# Side-chain substitutions at a minibinder interface with FlgN

The target is the bacterial flagellar protein FlgN. The binding site is an extended, mostly helical surface on which nonpolar patches alternate with charged and polar side chains. A 94-residue minibinder engages it through its first and third helices. All structures and effects on binding described here come from computation and have not been tested experimentally.

Target sequence: MTSSDPASAELHELLSRELDLMDQLADVMQRKQRLLVASSTAGLAELSHQEEELAQRLARLERQRIALVARQHGLDPQDAARLSAAESSGDAQLDELAGGMRLRIDELQQLQDDNRVLTERLVEYGELVLRLVTQGEGQPGYNSHGRPAEGSRRELLNCRV

Starting binder sequence: MKSEEYAFKIGKEFFQATKEVFKNIDDEEKFDKALKRVEEVIKEILKEIKKVGNNEEDREILLKFLAGMLELYVIFVFEALTSKRMKELEKYSE

The predicted pose of the binder on its target:
Amino acid sequence: MTSSDPASAELHELLSRELDLMDQLADVMQRKQRLLVASSTAGLAELSHQEEELAQRLARLERQRIALVARQHGLDPQDAARLSAAESSGDAQLDELAGGMRLRIDELQQLQDDNRVLTERLVEYGELVLRLVTQGEGQPGYNSHGRPAEGSRRELLNCRV
Amino acid sequence: MKSEEYAFKIGKEFFQATKEVFKNIDDEEKFDKALKRVEEVIKEILKEIKKVGNNEEDREILLKFLAGMLELYVIFVFEALTSKRMKELEKYSE
């Protein structure tokens, strides 16, 4: 008989709170991805702040969960982190929560990896925009692009690049 | 140095340091060093704003530039920080 003892209840609560944060974080990451794909910065800083705040909270809960499991089983934190909730308790509800957590972690990591790549591309785009704004692409005496200054507007339209 | 020329120079340093942050996500010492460099670039812009003081046109140019850099800091640096946190999550979540 798995018990409703205080330690088991605390683990259920931590896992449930982690799952909720993971769902919120995935939502923010998906919304952020839409902006990154569109190369839009409008609202991106706010989403980035929300994302980091949620990620911080999640990391804190994860450490609390690992510490709880380590104390319950007399393990090092590293060994406790590898121990599944099902192996630690045999509680079917804990097993289901842990399975849900693993699926969400995989999703978050894929979203994060995709968003990291898109963000690196945005850095390159921002560098280009900065060059255009600060160098004054339309300045008459600036011909570093290899085009005649007097014809640059028509050539830009023709290049479509 | 004119404010526009300064903005270009310091902007290049901002993007170079930001690229180093992403490049070194897996190296704690190099990551921290790169992050501090990004923050020092922001501080250098603030110092330049003080230096141009009474010139309202130059001051406005630098303030708009600073606001843009701060917004990009949140977008870029927080992405790198979240990436590190997701790696920690994978490490301890099984």

Each variant is built on, and compared with, the current lead, which is initially the starting binder. Substitutions always refer to the binder.

## The central interface and its flanks

The I75H/E79L variant has a far looser predicted hold on the target than the current lead. I75 rests against target L44 and A45, whereas histidine gives up A45 and hydrogen bonds to target K32, S48 and T119. L79 loses the glutamate's salt bridge to K32 and its packing against target N115, R116 and T119. Either change could be responsible.

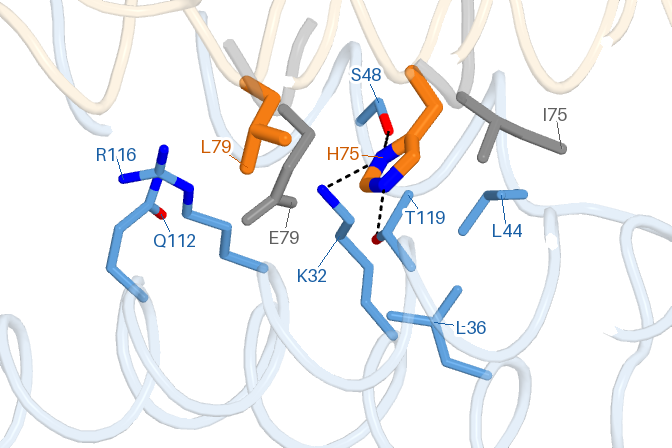
I75H/E79L near target K32, L44, S48 and T119, with old side chains in gray, new ones in orange and target residues in blue. Only one of the repeated predictions is pictured each time, with dashes for its possible hydrogen bonds; only those that persist from model to model count as bonds in the text.

Introduced into the binder, F22Y leaves predicted affinity about the same. Both rings lie against target R116 and E120, and the added hydroxyl finds no hydrogen-bond partner on the target.

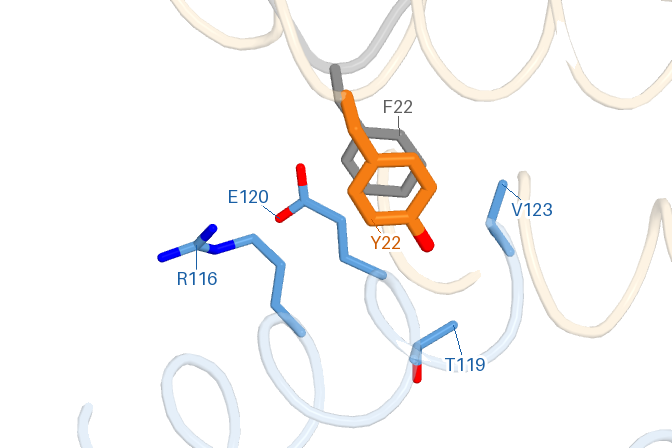
F22Y beside target R116, T119, E120 and V123.

The modeled effect of E79Y/S93G on target engagement is negligible. Tyrosine removes a negative charge near target E51 and packs against target Q112, N115 and R116, but loses the link to K32. Glycine trades contact with target I105 for a backbone hydrogen bond to target R82. Gains and losses may cancel.

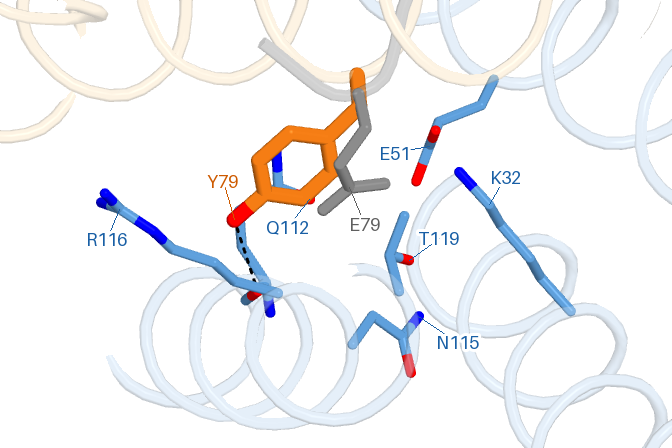
E79Y among target K32, E51, Q112, N115 and R116.

Variant E94M behaves in the model much like the current lead. The terminal glutamate only grazes target S84 and R102, and methionine makes no persistent contact, so little changes at the interface.

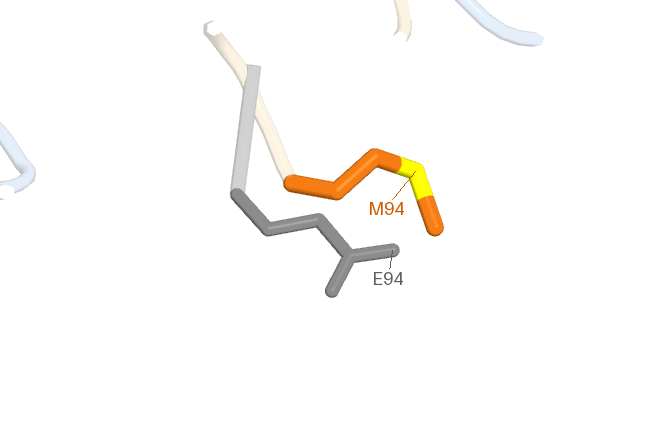
E94M, with the old binder superposed on the new pose and no target residue near enough to draw.

With F15Y/R85T, the binder is predicted to bind far worse. Y15 stays against target V123, G126 and E127 and hydrogen bonds to the E127 backbone, but loses target L130. T85 forfeits the arginine's salt bridge to target E52 and scarcely reaches target A55 and A59. Both positions lose packing, and their contributions cannot be separated.

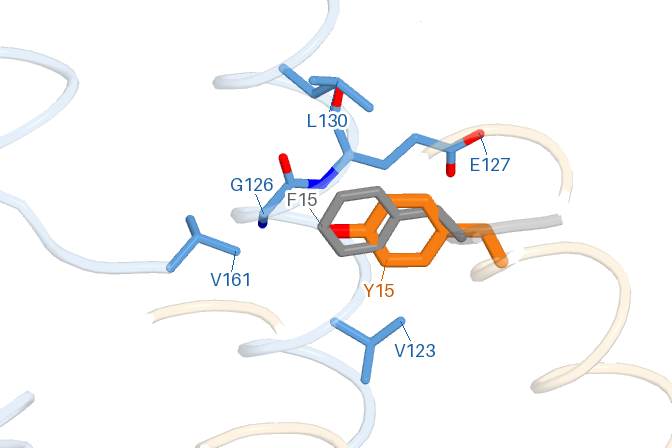
F15Y beside target V123, G126, E127 and L130.

## The contact face of helix 3

The L89E variant's computed grip on the target is far weaker. Leucine sits between target L58 and I105, while the glutamate variant yields no reliable pose. A carboxylate is probably ill suited to this nonpolar patch, particularly with target E62 nearby.

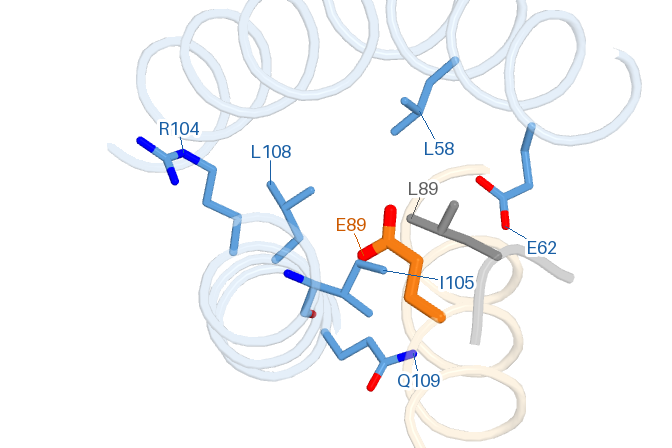
L89E superposed on the earlier design's pose, near target L58, E62 and I105.

F78I lowers predicted affinity. Phenylalanine spans target S48, H49 and E52, whereas isoleucine no longer reaches H49. The broad ring appears to cover this stretch of helix better than a shorter, branched side chain.

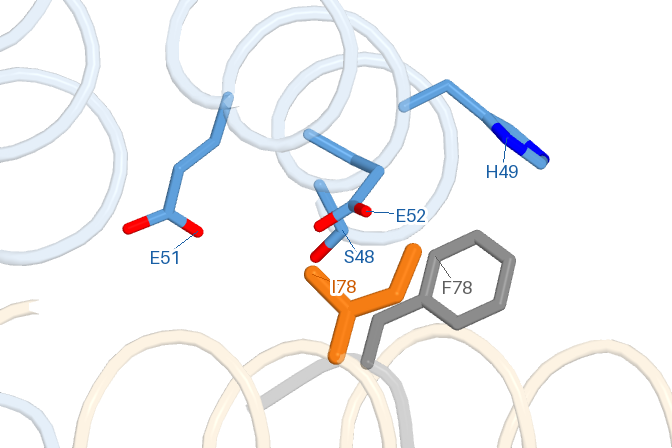
F78I against target S48, H49 and E52.

E79Q improves modeled engagement and becomes the current lead. Glutamate forms a salt bridge with target K32 but also lies near the like charge of target E51. Glutamine retains a hydrogen bond to K32 and the packing against target N115, R116 and T119. The likely advantage is that it removes the repulsion while keeping the K32 link, which neither leucine nor tyrosine preserves.

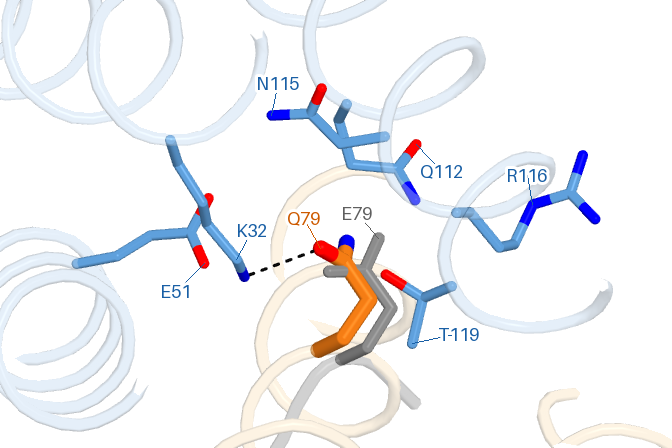
E79Q among target K32, E51, N115, R116 and T119.

## Peripheral and central positions on helices 1 and 3

Variant Q16M/F65P is predicted to be a much poorer binder. Q16 only brushes target E127, and M16, F65 and P65 make no lasting target contact, so direct contacts do not explain the result. Proline may disrupt helix 3, although the pair does not isolate that effect.

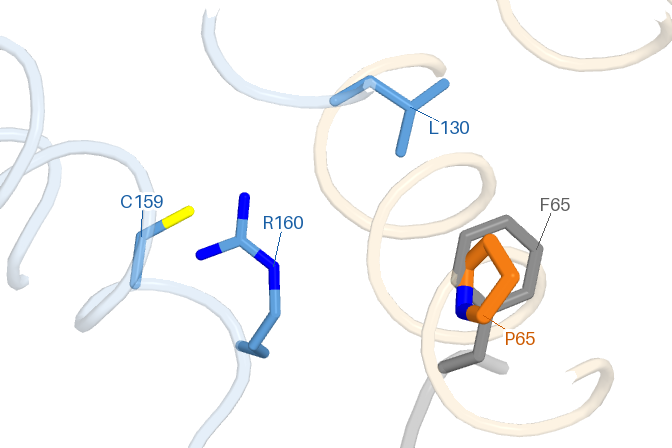
F65P near target L130, C159 and R160.

With I61V/L81K, the binder is expected to bind about as well as before. Position 61 has no sustained target contact with either side chain. L81 leans on target E52, while lysine hardly meets it and forms no salt bridge despite the opposite charge.

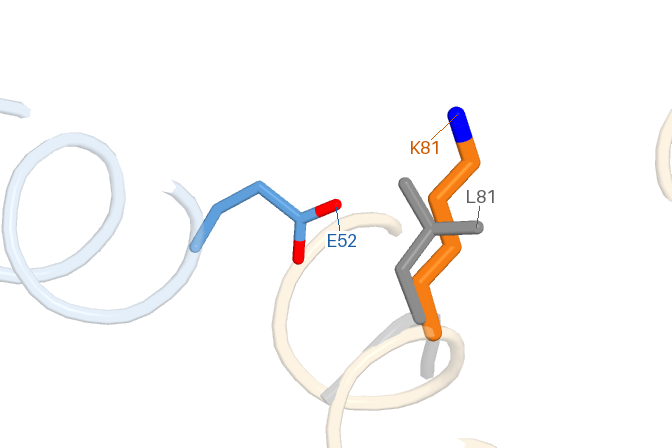
L81K beside target E52.

The F76L variant holds the target far more loosely in the model. Phenylalanine lies against target T119, L122 and V123. Leucine maintains none of these contacts and the pose shifts, suggesting that hydrophobicity alone is insufficient without the ring's size and shape.

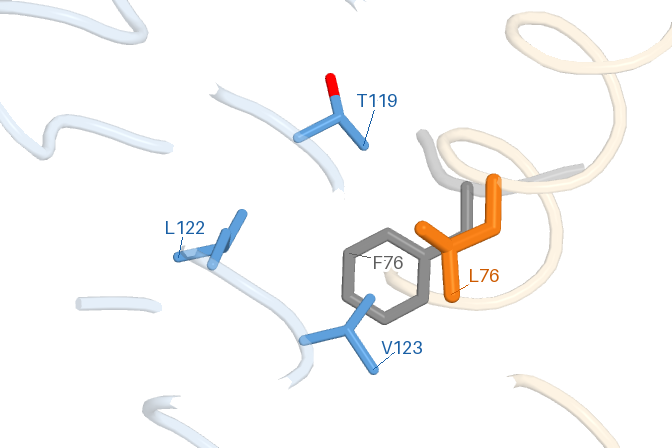
F76L near target T119, L122 and V123.

R85F/Y92N raises predicted affinity, and both substitutions enter the current lead. F85 exchanges the arginine's salt bridge to target E52 for packing against target A55, L58 and A59. N92 gives up the tyrosine's packing against target I66 and A81, leaving only marginal contact. Covering the nonpolar patch, which threonine barely reaches, plausibly explains the gain, but neither substitution is examined alone.

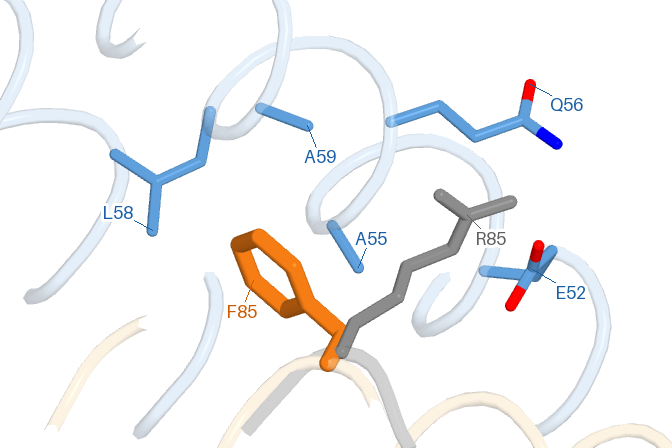
R85F beside target E52, A55, L58 and A59.

## Contacts around the target's C-terminal region

F8L/L72F sharply reduces computed engagement. L8 keeps target L130, V133 and T134 but loses the phenylalanine's reach to target R153 and L157. Position 72 moves from target C159 to target T41. Weaker contact with the target's tail may underlie the loss, through either substitution.

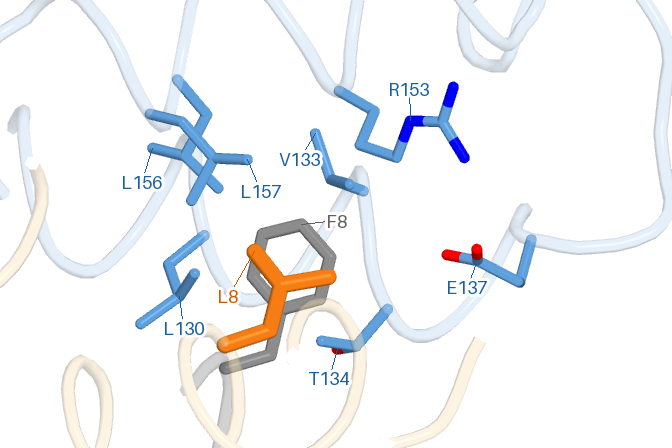
F8L near target L130, V133, T134, R153 and L157.

Variant A7S/L89Q behaves as a far weaker binder in the prediction. In the current lead, A7 touches target L157 and L89 lies against target E62 and I105. The variant has no dependable pose. Together with L89E, this suggests that position 89 disfavors polar side chains, though A7S may also contribute.

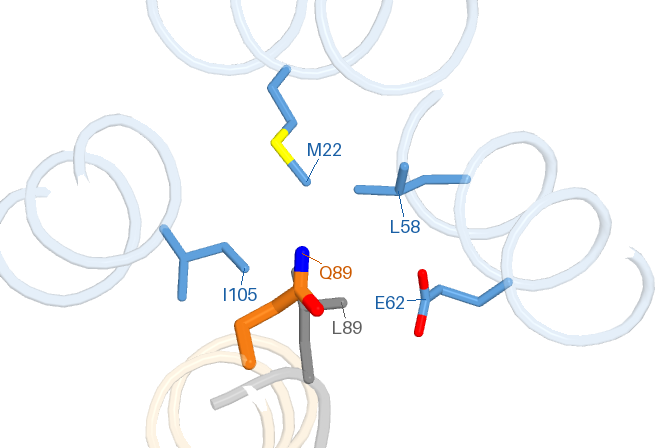
L89Q superposed on the earlier design's pose, near target M22, L58, E62 and I105.

With L72Y, modeled binding is much worse. Leucine contacts target C159, whereas tyrosine meets target R116, V129 and L130 and hydrogen bonds to target E120 in a different pose. As may also be true of phenylalanine, the ring seems a poor fit for the leucine's place.

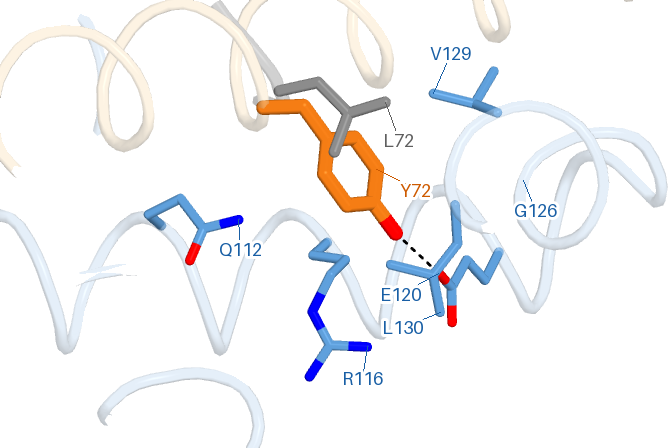
L72Y near target R116, E120, V129 and L130, with the old binder superposed on the new pose.

## Both ends of the binding surface

The G11I/F78L variant's predicted hold is far looser. In the current lead, G11 is in slight contact with target L130, and F78 covers target H49 and E52. No trustworthy pose emerges for the variant. Losing the ring is consistent with the F78I result, but isoleucine could also crowd the space left by glycine.

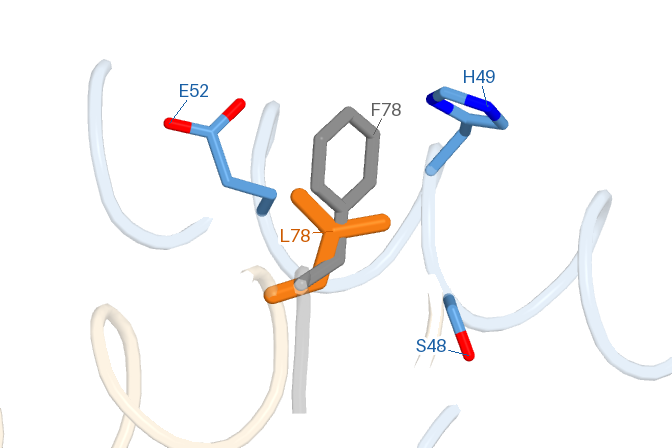
F78L near target S48, H49 and E52.

E90M/E94R greatly lowers computed affinity. M90 removes a negative charge near target D106 and settles against target I105 and Q109. R94 replaces a marginal contact with packing against target R82 and L83 and a hydrogen bond to the R82 backbone. These local gains do not explain the outcome, although binder M69 and M86 lose contact with target C159 and M29, respectively.

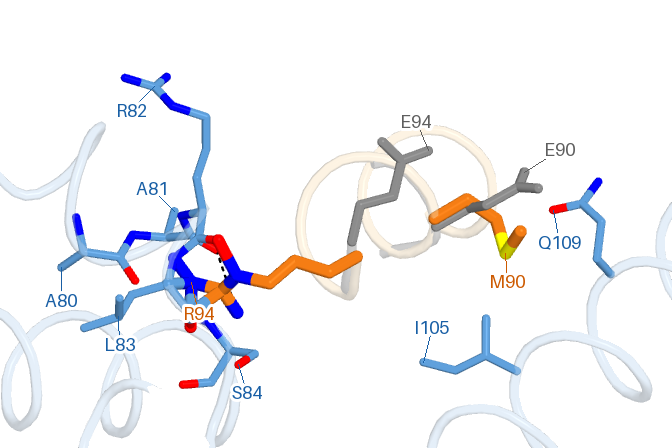
E90M/E94R near target R82, L83, I105 and Q109.

S93F strengthens predicted engagement and becomes the current lead. Serine only skims target R102 and I105. Phenylalanine nestles among target M22, L83, M101, R102 and I105, with a backbone hydrogen bond to R102, while binder N92 gains hydrogen bonds to target E62 and the L83 backbone. The ring probably fills a largely nonpolar pocket that serine and glycine leave vacant.

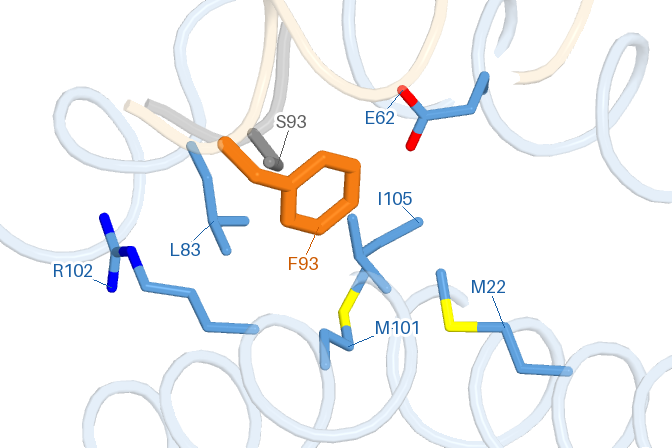
S93F among target M22, L83, M101, R102 and I105.

## The resulting interface

The best design overall carries E79Q/R85F/Y92N/S93F. It is predicted to bind far better than the starting binder, and its interface is modeled with confidence.

Final binder sequence: MKSEEYAFKIGKEFFQATKEVFKNIDDEEKFDKALKRVEEVIKEILKEIKKVGNNEEDREILLKFLAGMLELYVIFVFQALTSKFMKELEKNFE

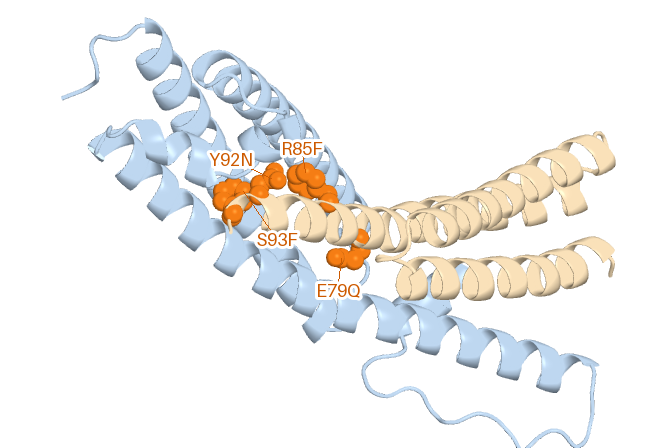
The final complex, with the target in pale blue, the binder in pale orange and side chains that differ from the start as orange spheres.

The predictions favor a run of large nonpolar side chains along binder helix 3: F76 against target T119, L122 and V123, F78 across target S48, H49 and E52, L89 against target I105, and F93 in the pocket around target M22, L83 and M101. Single substitutions support each of these. F85 over target A55, L58 and A59 is also favored, though only in combination with N92. At position 79, the preferred side chain is a neutral amide that hydrogen bonds to target K32 without repelling target E51.

Binder F8 and F15 cover the surface around target L130, and I75 covers target L44 and A45. Retaining them is prudent, although the evidence comes from paired substitutions. Binder positions 22, 61 and 81 tolerate the changes examined, as does methionine at 94.

The models disfavor smaller aliphatic replacements for F76 or F78, a negative charge at 89 and tyrosine at 72. With less certainty, they also argue against glutamine at 89, phenylalanine at 72 and proline within helix 3. New contacts that accompany a change of pose or lost packing elsewhere are no assurance of better predicted binding.